# Side-chain substitutions in an antibody Fv directed at a PC4 domain protein

The target was the transcriptional coactivator p15 (PC4) C-terminal domain-containing protein of Nitrospinae bacterium RIFCSPLOWO2_12_FULL_45_22.

Target sequence: MSQENKLVAEIQKNDLEVVRVSLTEYKGKDYFDIRLYYREDGDWRPTKKGLTLAIGLLPELKKAIQALDKALTQQQKKEL

Starting Fv, numbered sequentially along each chain: VH: EVQLLESGGGLVQPGGSLRLSCAASGFTFSDYAMSWVRQAPGKGLEWVSAIITDPEHTYYADSVKGRFTISRDNSKNTLYLQMNSLRAEDTAVYYCVKILDKFNPNSEEGKESWGRGTTVTVSS VL: QSVLTQPPSVSEAPGQRVTIACSGSSSNIGKESVSWYQQLPGKAPTLLIYYNNKRHSGVSDRFSGSKSGTSASLAISGLQSEDEADYYCAAFDIRRNALVFGGGTKVTVL

Structure prediction before any mutation:
């Protein structure tokens, strides 16, 4: 894990995989990262499955997630 | 309905090779980590190997490391176990396992599922 | 020798409660969640408990799990003849980078 990464949330998928939401900084700019991690050497390491975005996108992402929630059908909501 | 159908077991001499397959259906195969678990006759369960949803990342028990290779072909919905340098102690029923998805633990697809197993016998 | 230690067998009368101990170490149960499996005679194992105490889909509330320190326990209340099976604990072991099982416990209903 990079020194710049700050773990914000972790959702365990199984014994070998977690999804982490992190804050990170690169060359003076702030990003958030949502990424699948795997186990290695008693630690968690990032996979290539993920998304890193500048923190300024967060308001638009929140709107998109709200739109996604409204788009779910009754059947899909039962899966939640 | 989730189905896991193992094949490729059989009788082989020590030092031989076998390739096990597990044909998967009834779920989105690429969304799930998979594993192999074995059970020698009259013995307990032994975890053998696992592969996560990113196929580059694999795990092995010490007893098989360097001899067995787990892989998956997401386009064919198939899990594999290549077994080389087989030994008598590798004799077991081998189970294909779809690992529980803790994101969807209450769904039929997210449940942990085990195949019926395929038998490997390593004997001179 | 199994990495996790379980008694080889336990028994109780119908309707009673039985507990199965699982002893591990700081590299497995001490740091990682415990799961429990049931294997009926001649059948493949099925998951009973994950995350120490959460029941897998369709599992009766007669089954409960707990964890303290480096040890875990499975309890079966209201013991019934269909509960006669082998039961295994499991946990990820960070030192071995592998899932590890207990040796199994045969439950007998007297």

All structures and binding effects were predicted by computation, and none was measured.

Trial 1. Heavy D101E lengthened a CDR-H3 aspartate that formed a salt bridge with target Lys13. Predicted binding was unchanged, and the starting sequence remained the parent. Glutamate kept the bridge and packed against the lysine, so either acid appeared able to supply the complementary charge.

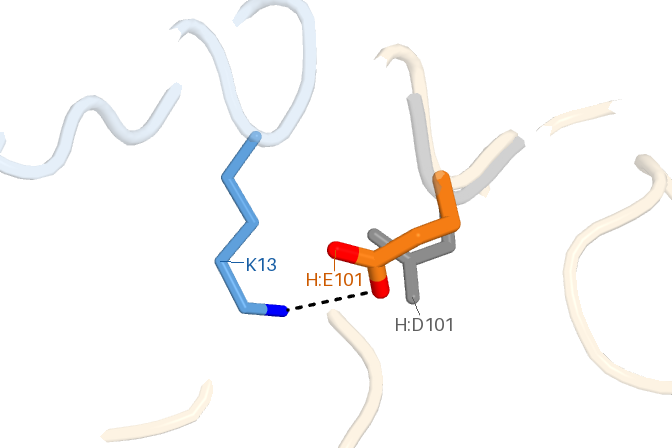
Heavy D101E beside target Lys13, with the old side chain gray, the new one orange and target residues blue. Throughout, dashed lines are the polar contacts of just the one model drawn; the discussion ignores those that don't recur across predictions.

Trial 2. Heavy H57R replaced a CDR-H2 histidine that rested against target Tyr38. The predicted effect was neutral, and the substitution was not kept. Arginine preserved the packing and added a hydrogen bond to Tyr38, but heavy Thr53 lost its backbone hydrogen bonds to target Glu17 and Lys49, possibly offsetting the gain.

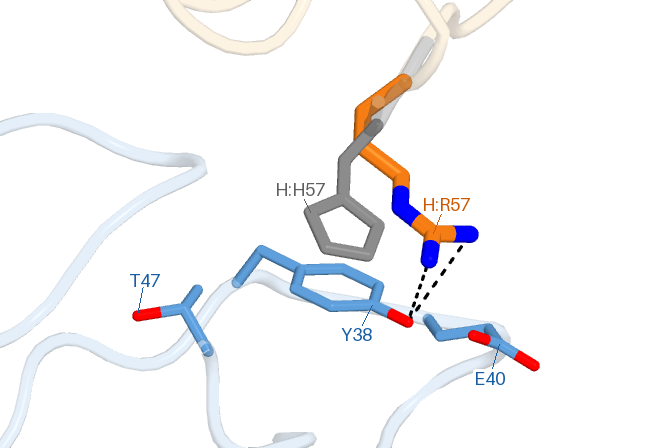
Heavy H57R with target Tyr38, Glu40 and Thr47.

Trial 3. Heavy T53K altered a threonine hydrogen-bonded to target Glu17 and Lys49. The calculation showed no clear preference, so threonine stayed. The new lysine gave up those bonds and brought its positive charge near target Lys49. That this cost so little suggested that the bonds were not essential.

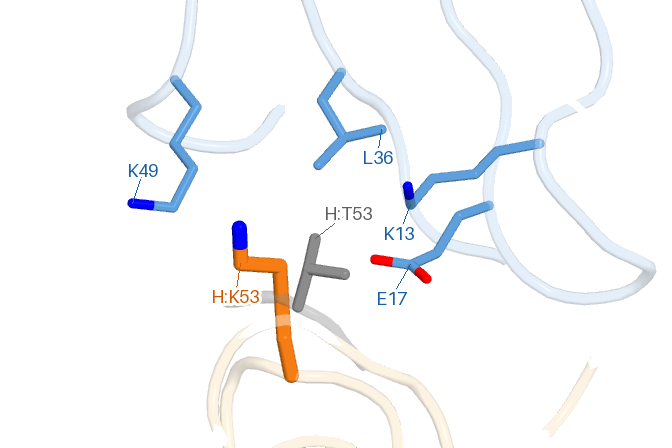
Heavy T53K with target Lys13, Glu17, Leu36 and Lys49.

Trial 4. Heavy I52L moved the branch point of a side chain packed against target Leu16, Glu17 and Tyr38. Predicted binding stayed about the same, and the parent sequence stood. Leucine, equally nonpolar, covered the same residues, although neighboring heavy Thr53 lost its hydrogen bonds to the target.

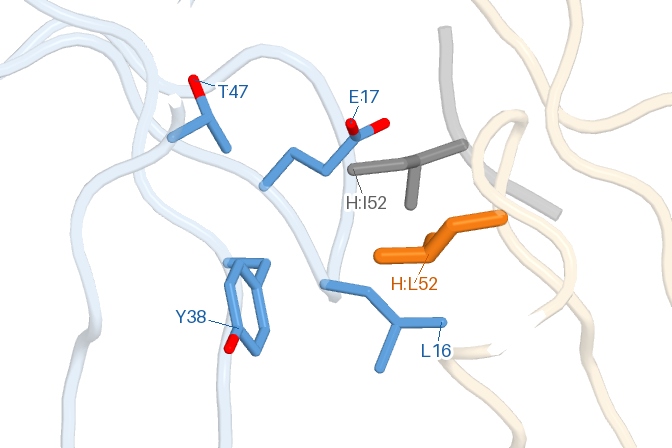
Heavy I52L with target Leu16, Glu17, Tyr38 and Thr47.

Trial 5. Heavy F103L/light Y51S removed two aromatic rings. Heavy Phe103 had lain across target Ile11, Gln12, Lys13 and Val19, and light Tyr51 against Gln12. The pair was predicted to strengthen binding and became the parent sequence. Leucine still packed against Ile11 and Lys13, serine made no lasting contact, and heavy Lys102 now packed against and hydrogen-bonded to Gln12. Less crowding around that glutamine may have helped, but neither substitution could be credited alone.

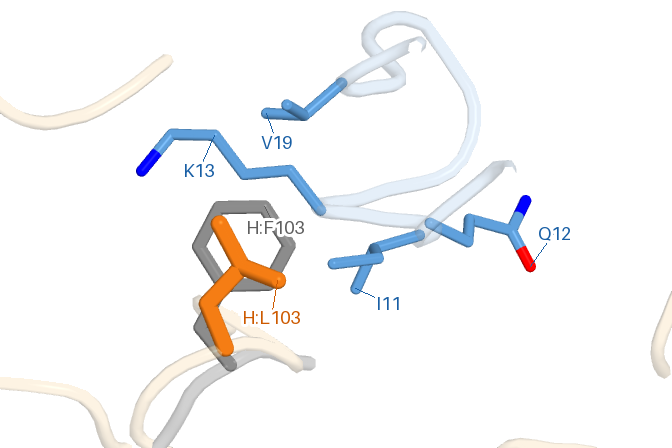
Heavy F103L with target Ile11, Gln12, Lys13 and Val19.

Trial 6. Heavy N104K/light E32T changed an asparagine that grazed target Glu79 and a glutamate salt-bridged to target Arg39. Predicted binding was essentially unchanged, and neither was retained. The lysine found no steady partner, and the threonine only brushed Arg39. A salt bridge formed between heavy Glu56 and target Lys48, perhaps compensating for the one lost.

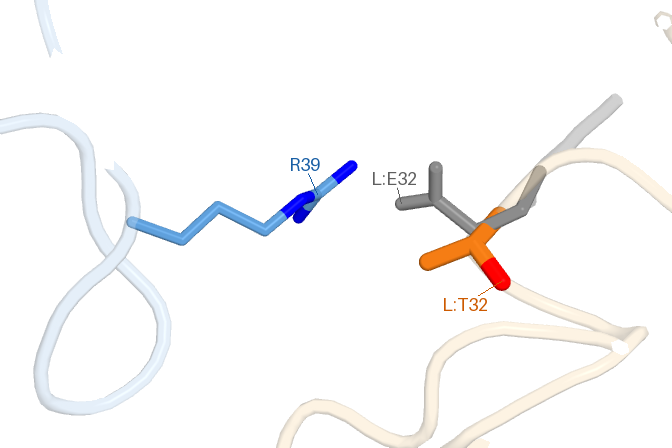
Light E32T beside target Arg39.

Trial 7. Light F92Y added a hydroxyl to a CDR-L3 ring that contacted target Asp15, Leu16 and Arg39. The substitution was computed to be neutral and was set aside. Tyrosine packed against the same residues without forming a hydrogen bond to the target, suggesting that the ring was the useful part.

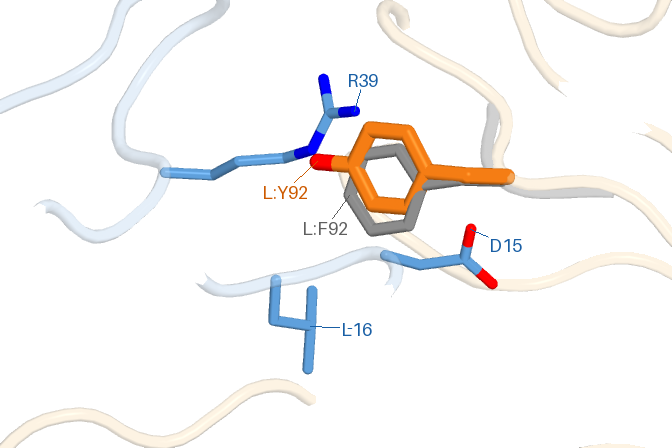
Light F92Y with target Asp15, Leu16 and Arg39.

Trial 8. Heavy H57R was tried again, now alongside heavy Leu103 and light Ser51, with the histidine still lying against target Tyr38. Predicted binding was improved, and arginine entered the parent sequence. Its long side chain both packed against Tyr38 and hydrogen-bonded to it, while heavy Thr53 lost a backbone bond to target Glu17. Arginine had made the same contacts in trial 2, so its benefit seemed to depend on the surrounding sequence.

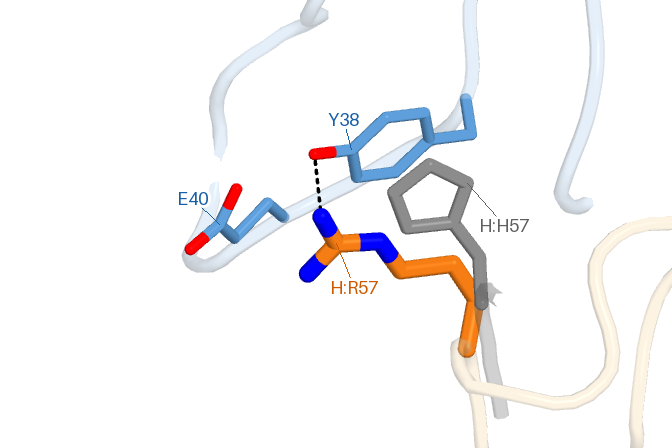
Heavy H57R with target Tyr38 and Glu40.

Trial 9. Light S51F/F92Y replaced a serine that stood clear of the target and the phenylalanine lying on target Asp15, Leu16 and Arg39. The combination was disfavored by the calculation and was dropped. Light Phe51 packed against target Gln12, while light Tyr92 no longer contacted Leu16. Either renewed bulk at Gln12 or the lost nonpolar contact could have been responsible.

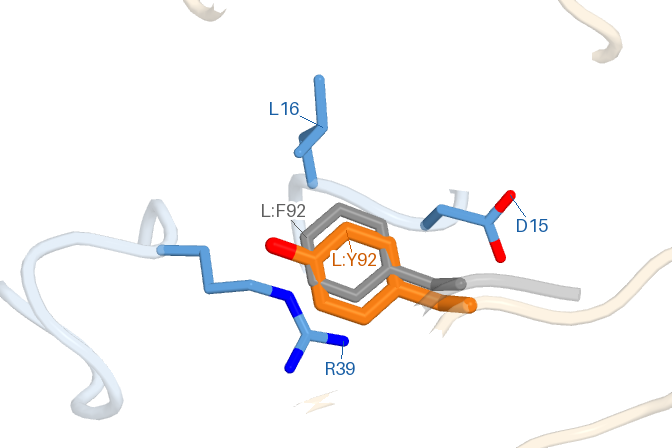
Light F92Y with target Asp15, Leu16 and Arg39.

Trial 10. Heavy K102G removed a side chain that hydrogen-bonded to target Gln12 and packed against Gln12 and Lys13. Predicted binding changed little, and lysine was retained. Glycine preserved only the hydrogen bond between its own main chain and that of Lys13. This position therefore seemed to contribute chiefly through its backbone, and the side-chain bond to Gln12 looked dispensable.

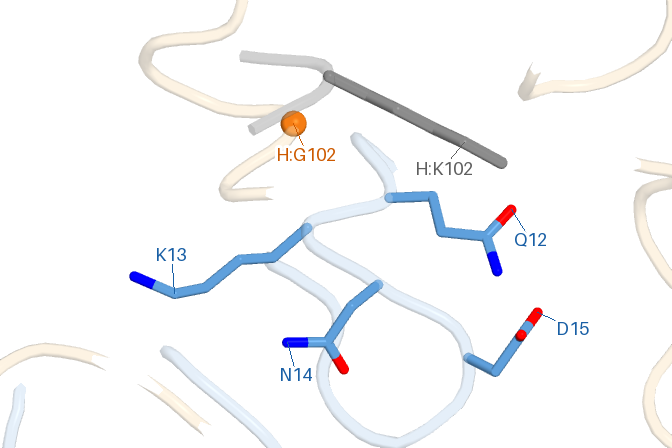
Heavy K102G with target Gln12, Lys13, Asn14 and Asp15.

Trial 11. Heavy L103R introduced a charge where leucine, in the current parent sequence, touched target Ile11, Lys13 and Val19. The predicted effect was negative, so leucine stayed. Arginine left Ile11 and Val19 and placed its positive charge near Lys13, whose salt bridge to heavy Asp101 disappeared. Lost hydrophobic packing and charge repulsion were the likely causes.

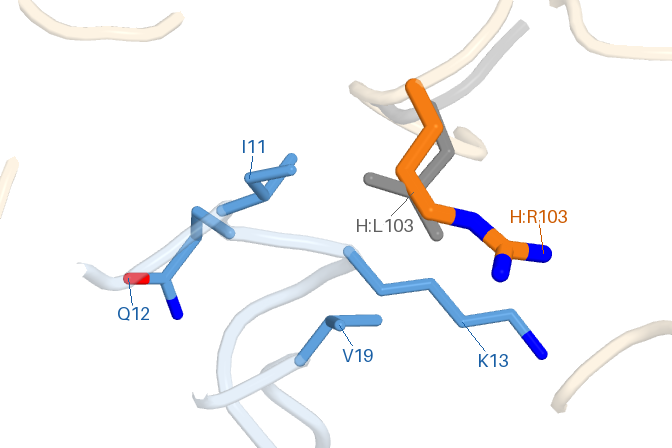
Heavy L103R with target Ile11, Gln12, Lys13 and Val19.

Trial 12. Heavy I52R/D101W replaced the isoleucine on target Leu16, Glu17 and Tyr38, together with the aspartate paired with target Lys13. The change was computed to be strongly unfavorable and was rejected. Arginine formed a salt bridge to Glu17 but left Leu16, and tryptophan packed against Lys13 without balancing its charge. Light Phe92 also lost contact with target Asp15 and Leu16. New ion pairs, including one between heavy Asp54 and target Lys49, apparently could not make up for these losses, though the share of each substitution was unknown.

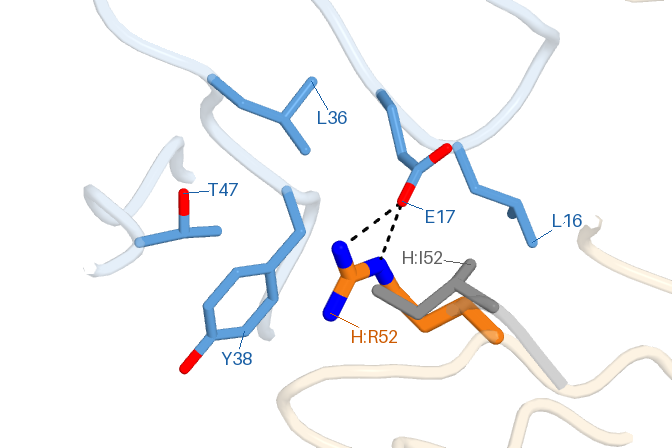
Heavy I52R with target Leu16, Glu17, Leu36, Tyr38 and Thr47.

Trial 13. Light S51F was tested alone, replacing the serine that had no steady contact with the target. It was predicted to weaken binding, and serine remained. The ring packed against target Gln12, which lost its hydrogen bond to heavy Lys102. Since that bond had been dispensable in trial 10, a poor fit of the ring beside the polar glutamine seemed the better explanation. This substitution could also have accounted for the result of trial 9.

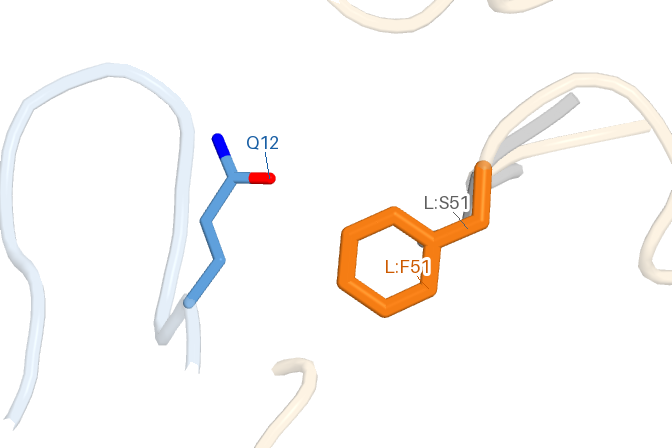
Light S51F beside target Gln12.

Trial 14. Heavy D101E/light L99V changed the aspartate bridged to target Lys13 and a leucine that only skimmed target Asp15. Predicted binding was reduced, and the pair was discarded. Both new residues reproduced the old contacts, which therefore offered no explanation. Heavy D101E had been neutral in trial 1, but in a different parent sequence, so the loss could not be assigned to the valine.

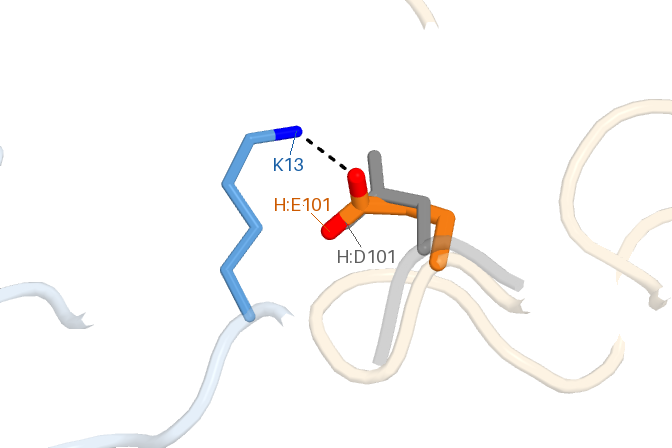
Heavy D101E beside target Lys13.

Trial 15. Heavy Y59K/S107H replaced a tyrosine that packed against target Leu16 and Arg39 and hydrogen-bonded to the Arg39 backbone, along with a serine that made no steady contact. The calculation disfavored the pair, leaving the parent sequence in place. Lysine kept the tyrosine's contacts, and histidine stayed off the target. A flexible cation may have suited the surface beside Arg39 less well than a neutral ring, although an indirect effect of the histidine was not excluded.

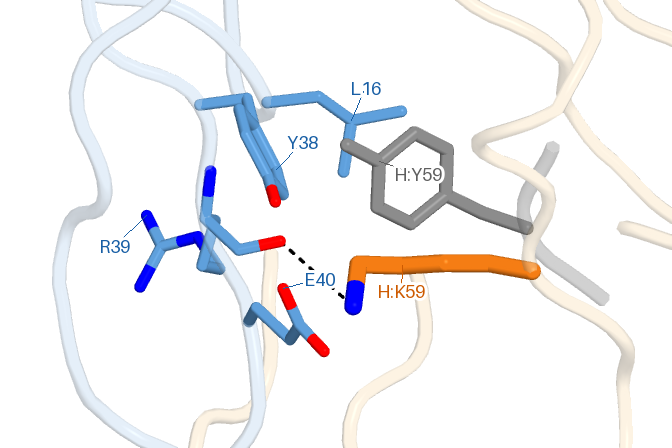
Heavy Y59K with target Leu16, Tyr38, Arg39 and Glu40.

Trial 16. Heavy N106R extended a CDR-H3 residue that packed against target Glu79. The predicted effect was negligible, and asparagine was kept. Arginine hydrogen-bonded to the backbone of target Leu80 instead of pairing with the glutamate. Contacts at this end of the target chain, which may be mobile, appeared interchangeable.

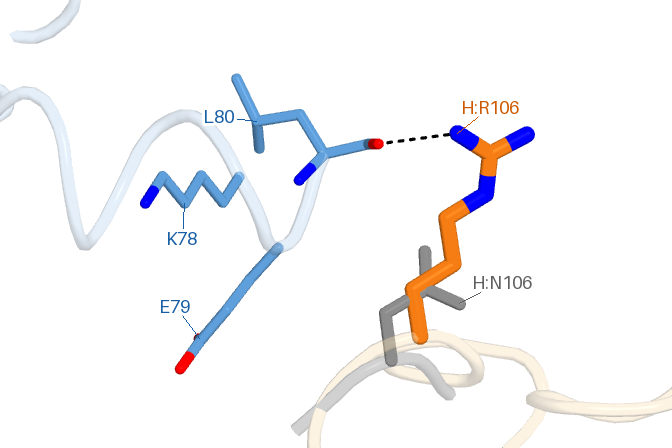
Heavy N106R with target Lys78, Glu79 and Leu80.

Trial 17. Heavy I52L was revisited in the parent sequence containing heavy Arg57, where isoleucine still touched target Leu16, Glu17 and Tyr38. It was computed to be favorable and was adopted. Leucine held Leu16 and Glu17 but withdrew from Tyr38. Its shape may have fitted better once Arg57 engaged that tyrosine, although the contacts alone did not explain the difference from trial 4.

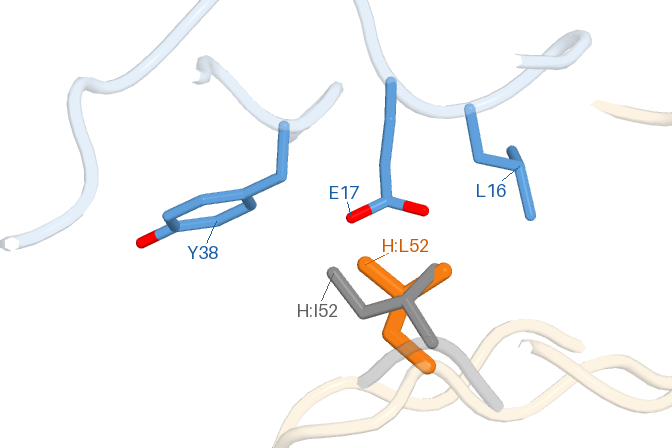
Heavy I52L with target Leu16, Glu17 and Tyr38.

The best design combined heavy I52L/H57R/F103L with light Y51S. It was predicted to bind far better than the starting Fv, and its interface was modelled with confidence.

Final sequence: VH: EVQLLESGGGLVQPGGSLRLSCAASGFTFSDYAMSWVRQAPGKGLEWVSAILTDPERTYYADSVKGRFTISRDNSKNTLYLQMNSLRAEDTAVYYCVKILDKLNPNSEEGKESWGRGTTVTVSS VL: QSVLTQPPSVSEAPGQRVTIACSGSSSNIGKESVSWYQQLPGKAPTLLIYSNNKRHSGVSDRFSGSKSGTSASLAISGLQSEDEADYYCAAFDIRRNALVFGGGTKVTVL

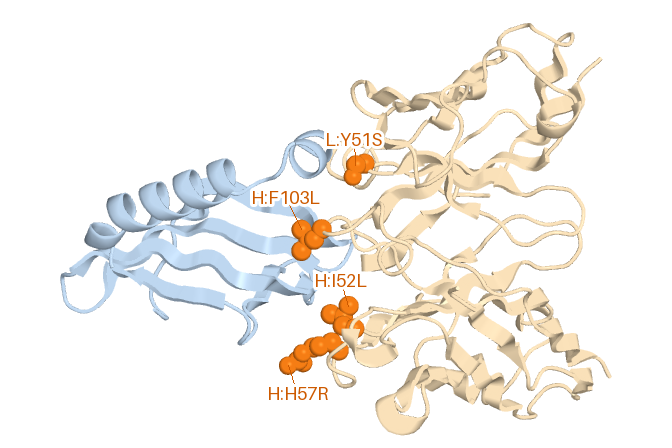
The final complex, with the target pale blue, the Fv pale orange and side chains that differ from the start as orange spheres.

The predictions favored a binder that gripped target residues Ile11 to Glu17 together with Tyr38 and Arg39. Around target Lys13, they favored an acid at heavy 101, main-chain hydrogen bonding from heavy 102 and a nonpolar residue such as leucine at heavy 103, reaching target Ile11. Target Leu16 was best covered by leucine at heavy 52 and aromatic rings at heavy 59 and light 92, while target Tyr38 suited arginine at heavy 57. The preferences at heavy 52 and 57 emerged only after other substitutions were in place. Heavy Ile99 against target Asn14, light Ser33 hydrogen-bonded to target Gln12 and light Glu32 paired with target Arg39 completed the interface.

The calculations argued against a positive charge at heavy 103 and favored a small serine over phenylalanine at light 51. Less certainly, because the evidence came from paired substitutions, they disfavored placing charged residues at heavy 52 or 59 and removing the acid beside target Lys13.